# Antibody variants against a bacterial Se/S carrier-like protein

The target is a putative Se/S carrier protein-like domain-containing protein from bacteria.

Target sequence: MKESYSVVIFYSTSAAIKTESLAKKVKLEVKLIPVPRHLSSDCGICLRFNSEDKQKIEEILKENKIEYENIYKI

Starting antibody Fv, numbered sequentially along each chain: VH: EVQLVQSGAEVKKPGSSVKVSCKASGYSLDNYGISWVRQAPGQGLEWMGEIEHFIDAAYYAQKFQGRVTITADESTSTAYMELSSLRSEDTAVYYCARFSYGGYVLDYWGQGTLVTVSS VL: NFMLTQPHSVSESPGKTVTISCTRSSGSFEKNYVQWYQQRPGSAPTTVIYRGNNRPSGVPDRFSGSIDSSSNSASLTISGLKTEDEADYYCQSSDKELKVDVFGGGTKLTVL

Co-folded model of the target and the binder:
């Protein structure tokens, strides 16, 4: 049972797409979505993930040296 | 082609509730919001709220907070707006409209649903 | 909560230019954008301008939008007026922090 989502906001579309690909390779449930209307972003898309997977997403970002702007719990 | 088709007109008594449906076709709901906007006879457009179903979030105008519930069923590509505790001043045409993030705009509108509240 | 104020009506002759104003009571159009919608009697609204000055495909280039930050206002300008332009026009903007959208009160354009 999934109770909440989080999003990671990126500086570029290519970073969002790369992170999606990496997360899917390790079987995380992720999706590229529009940045929610109430969040600020220079990039118009972000990566939605289950909030319980935040640590795993952070590890992917760190290990692959992917810069991101912020992570928000929705 | 993008279409938003709404349920038919309704006549309601004061104090009751109404639930208007909005079936989307021609695009994926996952990439767009759905807003609800009403227009009382002879009056202007009034934003009621929006659903961003891909993050399970809905937002409401303060005037309607506590009376309106906006939901979506992704499997049927249908959004719903339920307004409770109806009063005569809730008589209006209710529109659903697709929110485009690229344009930051309501780019496609349903045909409207007349809800009449009378005793 | 912010308000968008429009004139109730404007009129002008065919072939002339009209400007419809939209004044925002607080916050700015710069970060929250402004959209303009046209509504003919008996029909749902349609977009004529989005994000301040962009036209959707199919909207004639005689429709244009602008923002004046000093007066915190937006304008819809329609040049070369045609009788088919007779409609109600609404501006719309957002408050991203409060997570709300607001429409102006609407302007009836009469082409005489």
């Amino acid at each position: 049972m999934k109770e909440s989502y989080s999003v990671v906001i990126f500086y570029s579309t290519s970073a969002a797409i790369k992170t999606e690909s990496l997360a899917k390779k390790v079987k995380l449930e992720v999706k590229l979505i529009p940045v929610p209307r109430h969040l600020s972003s220079d990039c118009g898309i972000c990566l939605r993930f289950n909030s319980e997977d935040k640590q795993k997403i952070e590890e992917i970002l760190k290990e692959n040296k992917i810069e991101y702007e912020n992570i928000y719990k929705i | 082609e993008v279409q938003l088709v709404q349920s038919g007109a309704e006549v309601k008594k004061p104090g009751s509730s109404v639930k208007v449906s909005c079936k989307a076709s021609g695009y994926s709901l996952d990439n767009y919001g759905i807003s609800w906007v009403r227009q009382a006879p002879g009056q202007g457009l009034e934003w009621m709220g929006e659903i961003e179903h891909f993050i399970d979030a809905a937002y409401y105008a303060q005037k309607f907070q506590g009376r309106v519930t906006i939901t979506a069923d992704e499997s049927t590509s249908t959004a719903y707006m339920e307004l409770s505790s109806l009063r005569s001043e809730d008589t209006a045409v209710y529109y659903c409209a697709r929110f485009s993030y690229g344009g930051y705009v309501l780019d496609y509108w349903g045909q409207g649903t007349l809800v009449t509240v009378s005793s | 909560n912010f308000m968008l104020t429009q004139p109730h009506s404007v009129s002008e002759s065919p072939g002339k230019t009209v400007t419809i104003s939209c004044t925002r009571s607080s916050g700015s159009f710069e970060k929250n954008y402004v959209q303009w919608y046209q509504q003919r009697p008996g029909s749902a609204p349609t977009t004529v301008i989005y994000r301040g000055n962009n036209r959707p495909s199919g909207v004639p280039d005689r429709f244009s939008g602008s923002i004046d930050s000093s007066s915190n206002s937006a304008s819809l300008t329609i040049s070369g007026l045609k009788t088919e332009d007779e409609a109600d026009y609404y501006c719309q903007s957002s408050d991203k922090e409060l997570k709300v959208d607001v429409f102006g009160g609407g302007t009836k354009l009469t082409v005489l």

The structures and binding effects described here are inferred by computation, not observed in experiments.

## Heavy-chain N31M

Q: Heavy-chain N31, in CDR-H1, only grazes target P34. What happens when it becomes methionine?

A: The design ranks higher than the start, and N31M is carried forward. M31 rests against target P34, probably because a longer, nonpolar side chain suits the proline ring better than a short amide does.

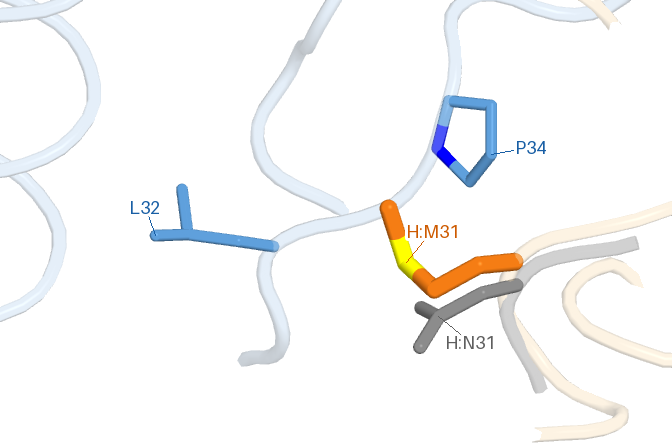
Heavy-chain N31M with target L32 and P34, showing the old side chain in gray, the new one in orange and target residues in blue. The close-ups each come from a single predicted structure, whose polar contacts are dashed; the description keeps to bonds found in a majority of the models.

## Heavy-chain D30K and Y104E

Q: Heavy-chain D30 in CDR-H1 forms a salt bridge with target K31, while heavy-chain Y104 in CDR-H3 brushes target R37. How do D30K and Y104E fare together?

A: Predicted binding is reduced relative to the best design so far, and neither change is kept. The new contacts cannot be placed reliably. A lysine facing target K31 may be repelled, but the loss could come from either change.

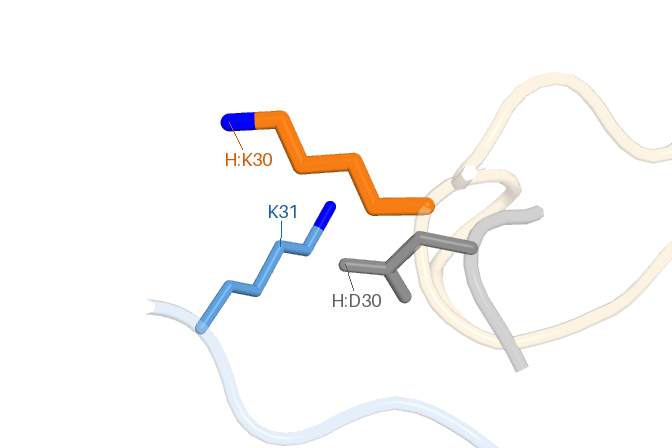
Heavy-chain D30K beside target K31.

## Heavy-chain F99E

Q: The ring of heavy-chain F99, in CDR-H3, lies against target R37. What does glutamate do in its place?

A: This design ranks far lower and is set aside, with no dependable binding geometry. Although glutamate could in principle pair with arginine, this position seems to need a broad, nonpolar surface more than a negative charge.

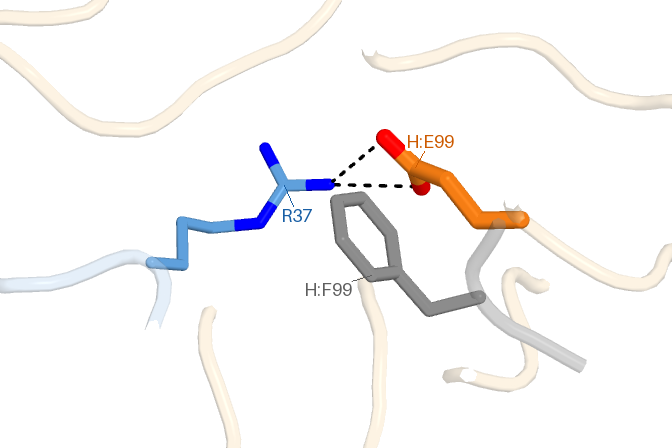
Heavy-chain F99E beside target R37.

## Heavy-chain F99A and light-chain D101Y

Q: Target R37 touches heavy-chain F99 and forms a salt bridge with light-chain D101 in CDR-L3. What follows from combining F99A with D101Y?

A: Predicted binding is greatly reduced, so both are dropped. How this variant sits on the target is uncertain. Alanine removes the ring and tyrosine removes the charge, which plausibly deprives the arginine of both kinds of support, though their shares cannot be separated.

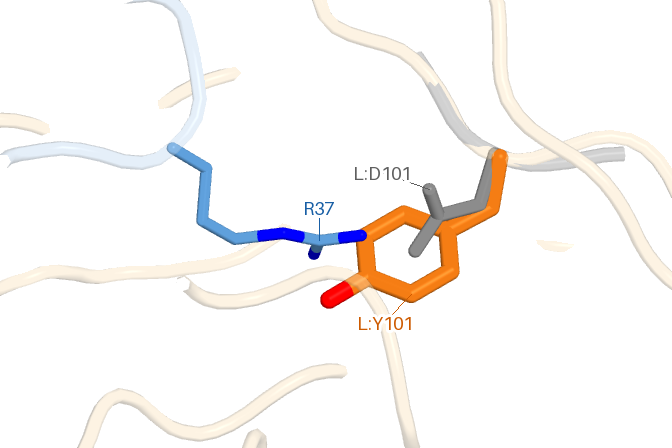
Light-chain D101Y with target R37, the variant overlaid on the earlier design's pose.

## Heavy-chain E52K and Y59F

Q: In CDR-H2, heavy-chain E52 hydrogen-bonds to the backbone of target R37, and heavy-chain Y59 lightly touches target H38. Where does a design with E52K and Y59F rank?

A: It ranks far lower than the best design so far and is not kept. Its placement is unresolved. Lysine cannot accept a hydrogen bond as glutamate does and would bring positive charge near the arginine, but the missing tyrosine hydroxyl may also matter.

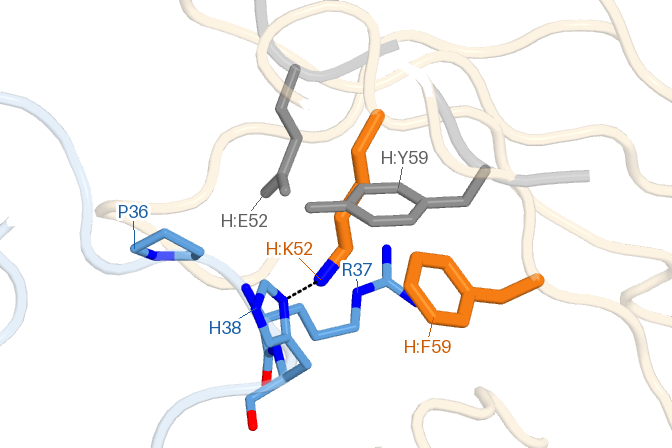
Heavy-chain E52K and Y59F with target P36, R37 and H38.

## Heavy-chain E50Q and Y101N

Q: Heavy-chain E50 in CDR-H2 makes a salt bridge with target R37, and heavy-chain Y101 in CDR-H3 leans on target P34 and R37. What is the effect of E50Q with Y101N?

A: Predicted binding is greatly improved, and both changes join N31M in the best design so far. Q50 hydrogen-bonds to target R37, while N101 keeps the contact with target P34 and adds a hydrogen bond to the backbone of target V35.

Other contacts with target R37 shift too. Heavy-chain Y59 now lies against it, heavy-chain Y104 hydrogen-bonds to its backbone and side chain, and light-chain S94 loses its hydrogen bond to it. The smaller N101 may let the target loop settle more snugly, but neither change can be credited alone.

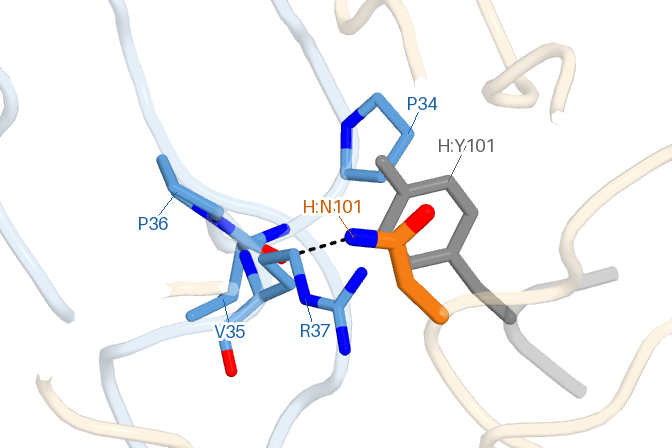
Heavy-chain Y101N with target P34, V35, P36 and R37.

## Heavy-chain Y59V

Q: Heavy-chain Y59 now flanks target R37. How does valine compare?

A: The design ranks far lower, so tyrosine stays. No trustworthy pose emerges, but a short, branched side chain probably cannot cover the arginine as the aromatic ring does.

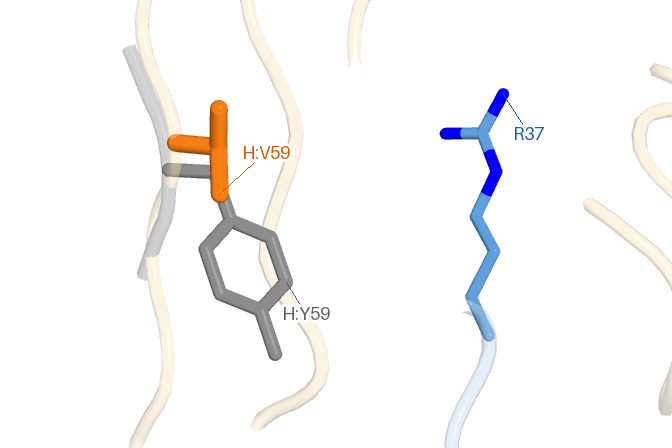
Heavy-chain Y59V beside target R37.

## Heavy-chain F54D

Q: Heavy-chain F54, in CDR-H2, sits on target I33 and P34, and its backbone hydrogen-bonds to target R48. What if it becomes aspartate?

A: Predicted binding is sharply reduced, and the change is discarded. The modelled complex is too uncertain to give contacts. A small, charged group is likely a poor match for this nonpolar stretch of strand.

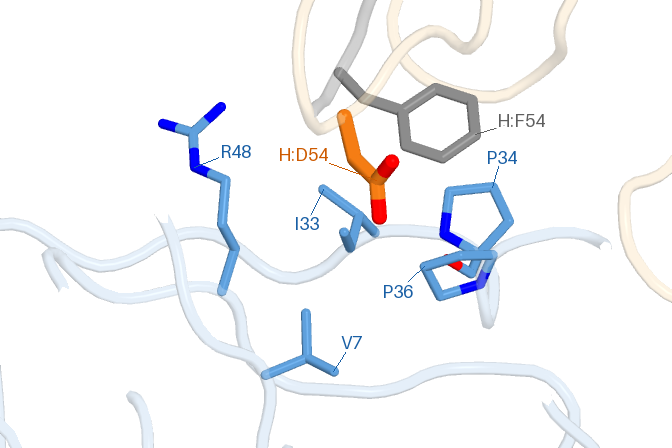
Heavy-chain F54D, overlaid on the earlier design's pose, with target V7, I33, P34, P36 and R48.

## Heavy-chain Y104E and light-chain V100D

Q: Heavy-chain Y104 lies against target R37 and hydrogen-bonds to it, whereas light-chain V100 in CDR-L3 only skims it. What comes of pairing Y104E with V100D?

A: The pair ranks far lower and is left behind. E104 makes no lasting contact with the target, D100 still hardly reaches the arginine, and heavy-chain D56 loses its packing against target Y5. Added negative charge apparently cannot replace the tyrosine's fit, although V100D may carry its own cost.

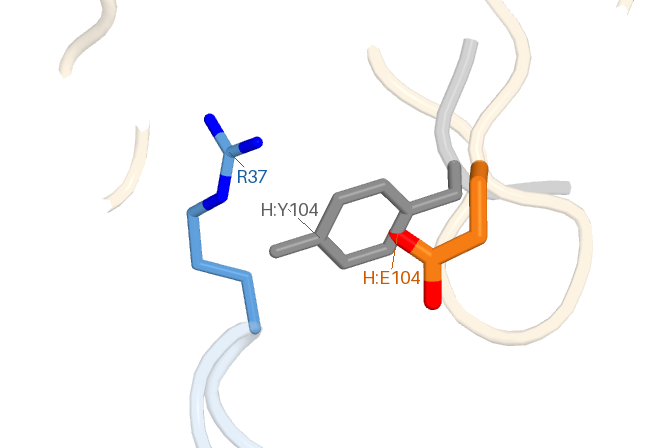
Heavy-chain Y104E beside target R37.

## Heavy-chain D56G

Q: Heavy-chain D56, in CDR-H2, rests on target Y5. How does the design respond to glycine here?

A: Predicted binding is reduced, and aspartate is retained. G56 has no consistent contact with the target. Having no side chain to meet target Y5 is a likely cause, and glycine may also loosen the loop.

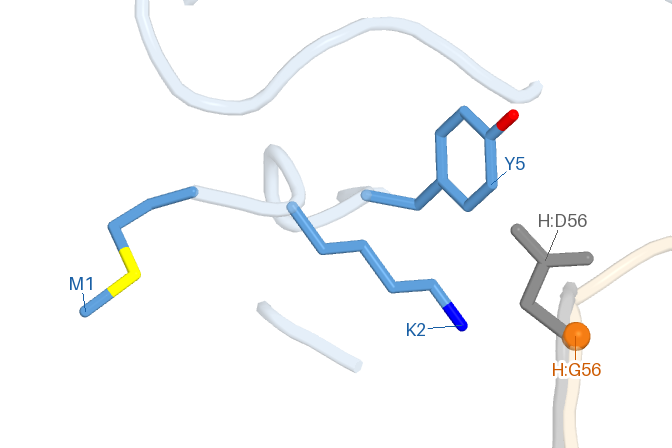
Heavy-chain D56G with target M1, K2 and Y5.

## Heavy-chain L29F

Q: Heavy-chain L29, in CDR-H1, has no sustained contact with the target. What does phenylalanine do there?

A: The design ranks higher and becomes the best design so far. F29 makes no sustained contact either, and a salt bridge between heavy-chain E74 and target K31 disappears, so the contacts do not explain the gain. The larger residue might help shape CDR-H1 from within.

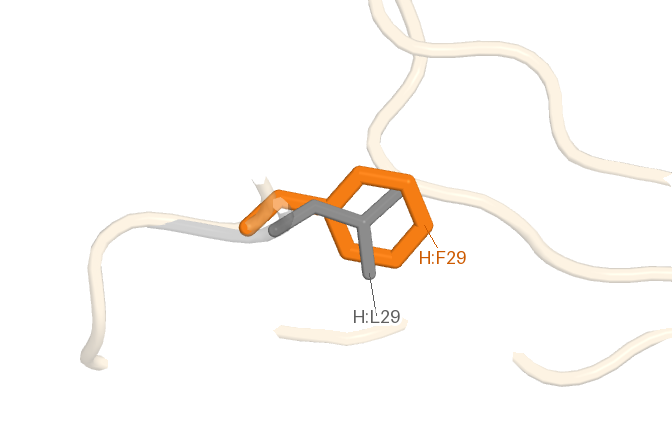
Heavy-chain L29F, with no target residue near enough to be drawn.

## Heavy-chain F54L

Q: Heavy-chain F54 covers target I33 and P34 and bonds through its backbone to target R48. How does leucine fare in that role?

A: It ranks far lower, and phenylalanine remains. L54 keeps the backbone bond and touches target K31 and I33, but loses P34. Heavy-chain D30 also stops packing against target K31, as does heavy-chain M31 against target I33. Nonpolar character alone appears insufficient here.

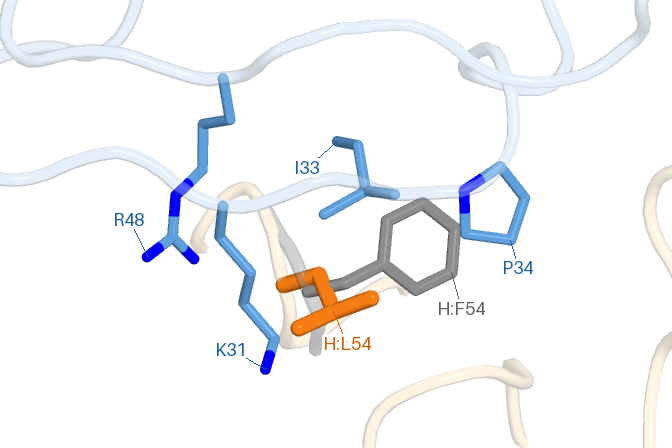
Heavy-chain F54L with target K31, I33, P34 and R48.

## Heavy-chain F54I

Q: What happens when isoleucine replaces heavy-chain F54 next to target I33, P34 and R48?

A: Predicted binding is greatly reduced, and the change is not adopted. I54 touches target K31 and I33 but loses both P34 and the backbone bond to R48. Heavy-chain D30 again loses its packing against target K31. Taken with aspartate and leucine, this suggests that the site favors the reach and flat shape of the phenyl ring.

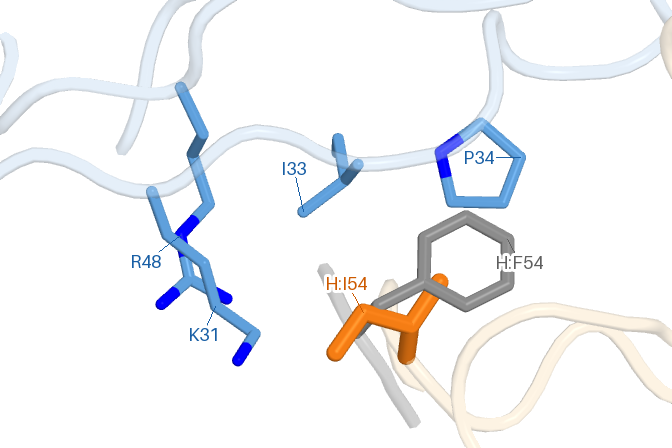
Heavy-chain F54I with target K31, I33, P34 and R48.

## Heavy-chain E52D and light-chain S94G

Q: Heavy-chain E52 lies along target R37 and hydrogen-bonds to its backbone, while light-chain S94 in CDR-L3 now only brushes that arginine. How do E52D and S94G rank together?

A: They rank far lower than the best design so far, which stays as it is. No reliable arrangement is predicted. Aspartate keeps the charge but may be too short to reach the target backbone, and glycine could separately unsettle CDR-L3.

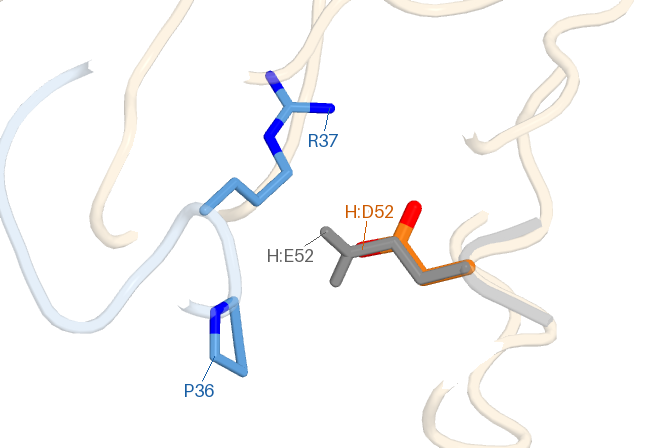
Heavy-chain E52D with target P36 and R37.

## Heavy-chain D56K

Q: Heavy-chain D56 touches target Y5, and its backbone hydrogen-bonds to target K2. What does reversing its charge with lysine do?

A: Predicted binding is essentially unchanged, and D56 stays. K56 still rests on target Y5, though the backbone bond is gone. Set beside the glycine result, this suggests that having a side chain to pack matters more here than its charge.

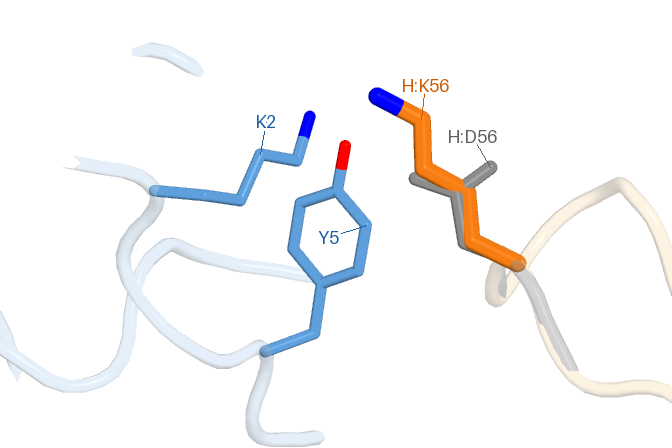
Heavy-chain D56K with target K2 and Y5.

## The final design: heavy-chain L29F, N31M, E50Q and Y101N

The best design overall carries these four changes and the starting light chain. It ranks far higher than the start, and its interface is predicted with confidence.

Final sequence: VH: EVQLVQSGAEVKKPGSSVKVSCKASGYSFDMYGISWVRQAPGQGLEWMGQIEHFIDAAYYAQKFQGRVTITADESTSTAYMELSSLRSEDTAVYYCARFSNGGYVLDYWGQGTLVTVSS VL: NFMLTQPHSVSESPGKTVTISCTRSSGSFEKNYVQWYQQRPGSAPTTVIYRGNNRPSGVPDRFSGSIDSSSNSASLTISGLKTEDEADYYCQSSDKELKVDVFGGGTKLTVL

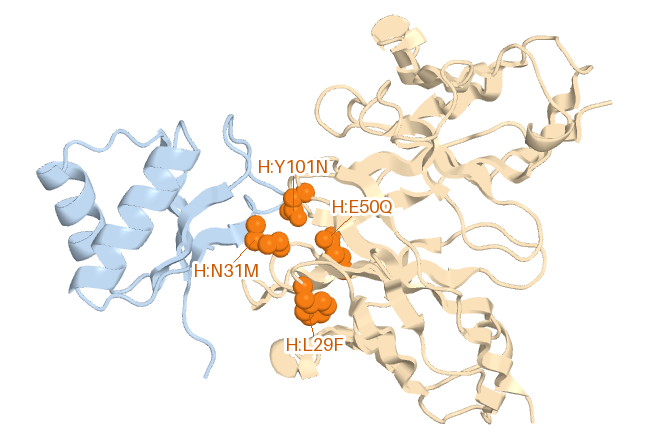
The whole final complex, with the target in pale blue, the binder in pale orange and the side chains that differ from the start as orange spheres.

## What this target wants from a binder

The predictions favor a close-fitting pocket around the target's loop residue R37. Aromatic heavy-chain Y59, F99 and Y104 line it, heavy-chain Q50, E52 and Y104 supply hydrogen bonds, and light-chain D101 provides a salt bridge. Light-chain K99 lies against target R37 and H38. Neutral amides at heavy-chain positions 50 and 101 are favored as a pair, with N101 bonding to the backbone of target V35.

Target I33 and P34 are best served by nonpolar partners, namely methionine at heavy-chain 31 and phenylalanine at heavy-chain 54, while heavy-chain I55 covers target P36 and I74. Heavy-chain D30 offers an acid to target K31, and heavy-chain 56 accepts aspartate or lysine against target Y5. Phenylalanine is preferred at heavy-chain 29, perhaps indirectly.

In the heavy chain, the predictions argue against trading the rings at 54, 59 and 99 for aliphatic or acidic side chains, and against glycine at 56. Changes to heavy-chain D30, E52 and Y104 or light-chain D101 also look risky, although that evidence comes only from paired changes. Around target R37, shape and well-placed hydrogen bonds appear to count for more than extra negative charge.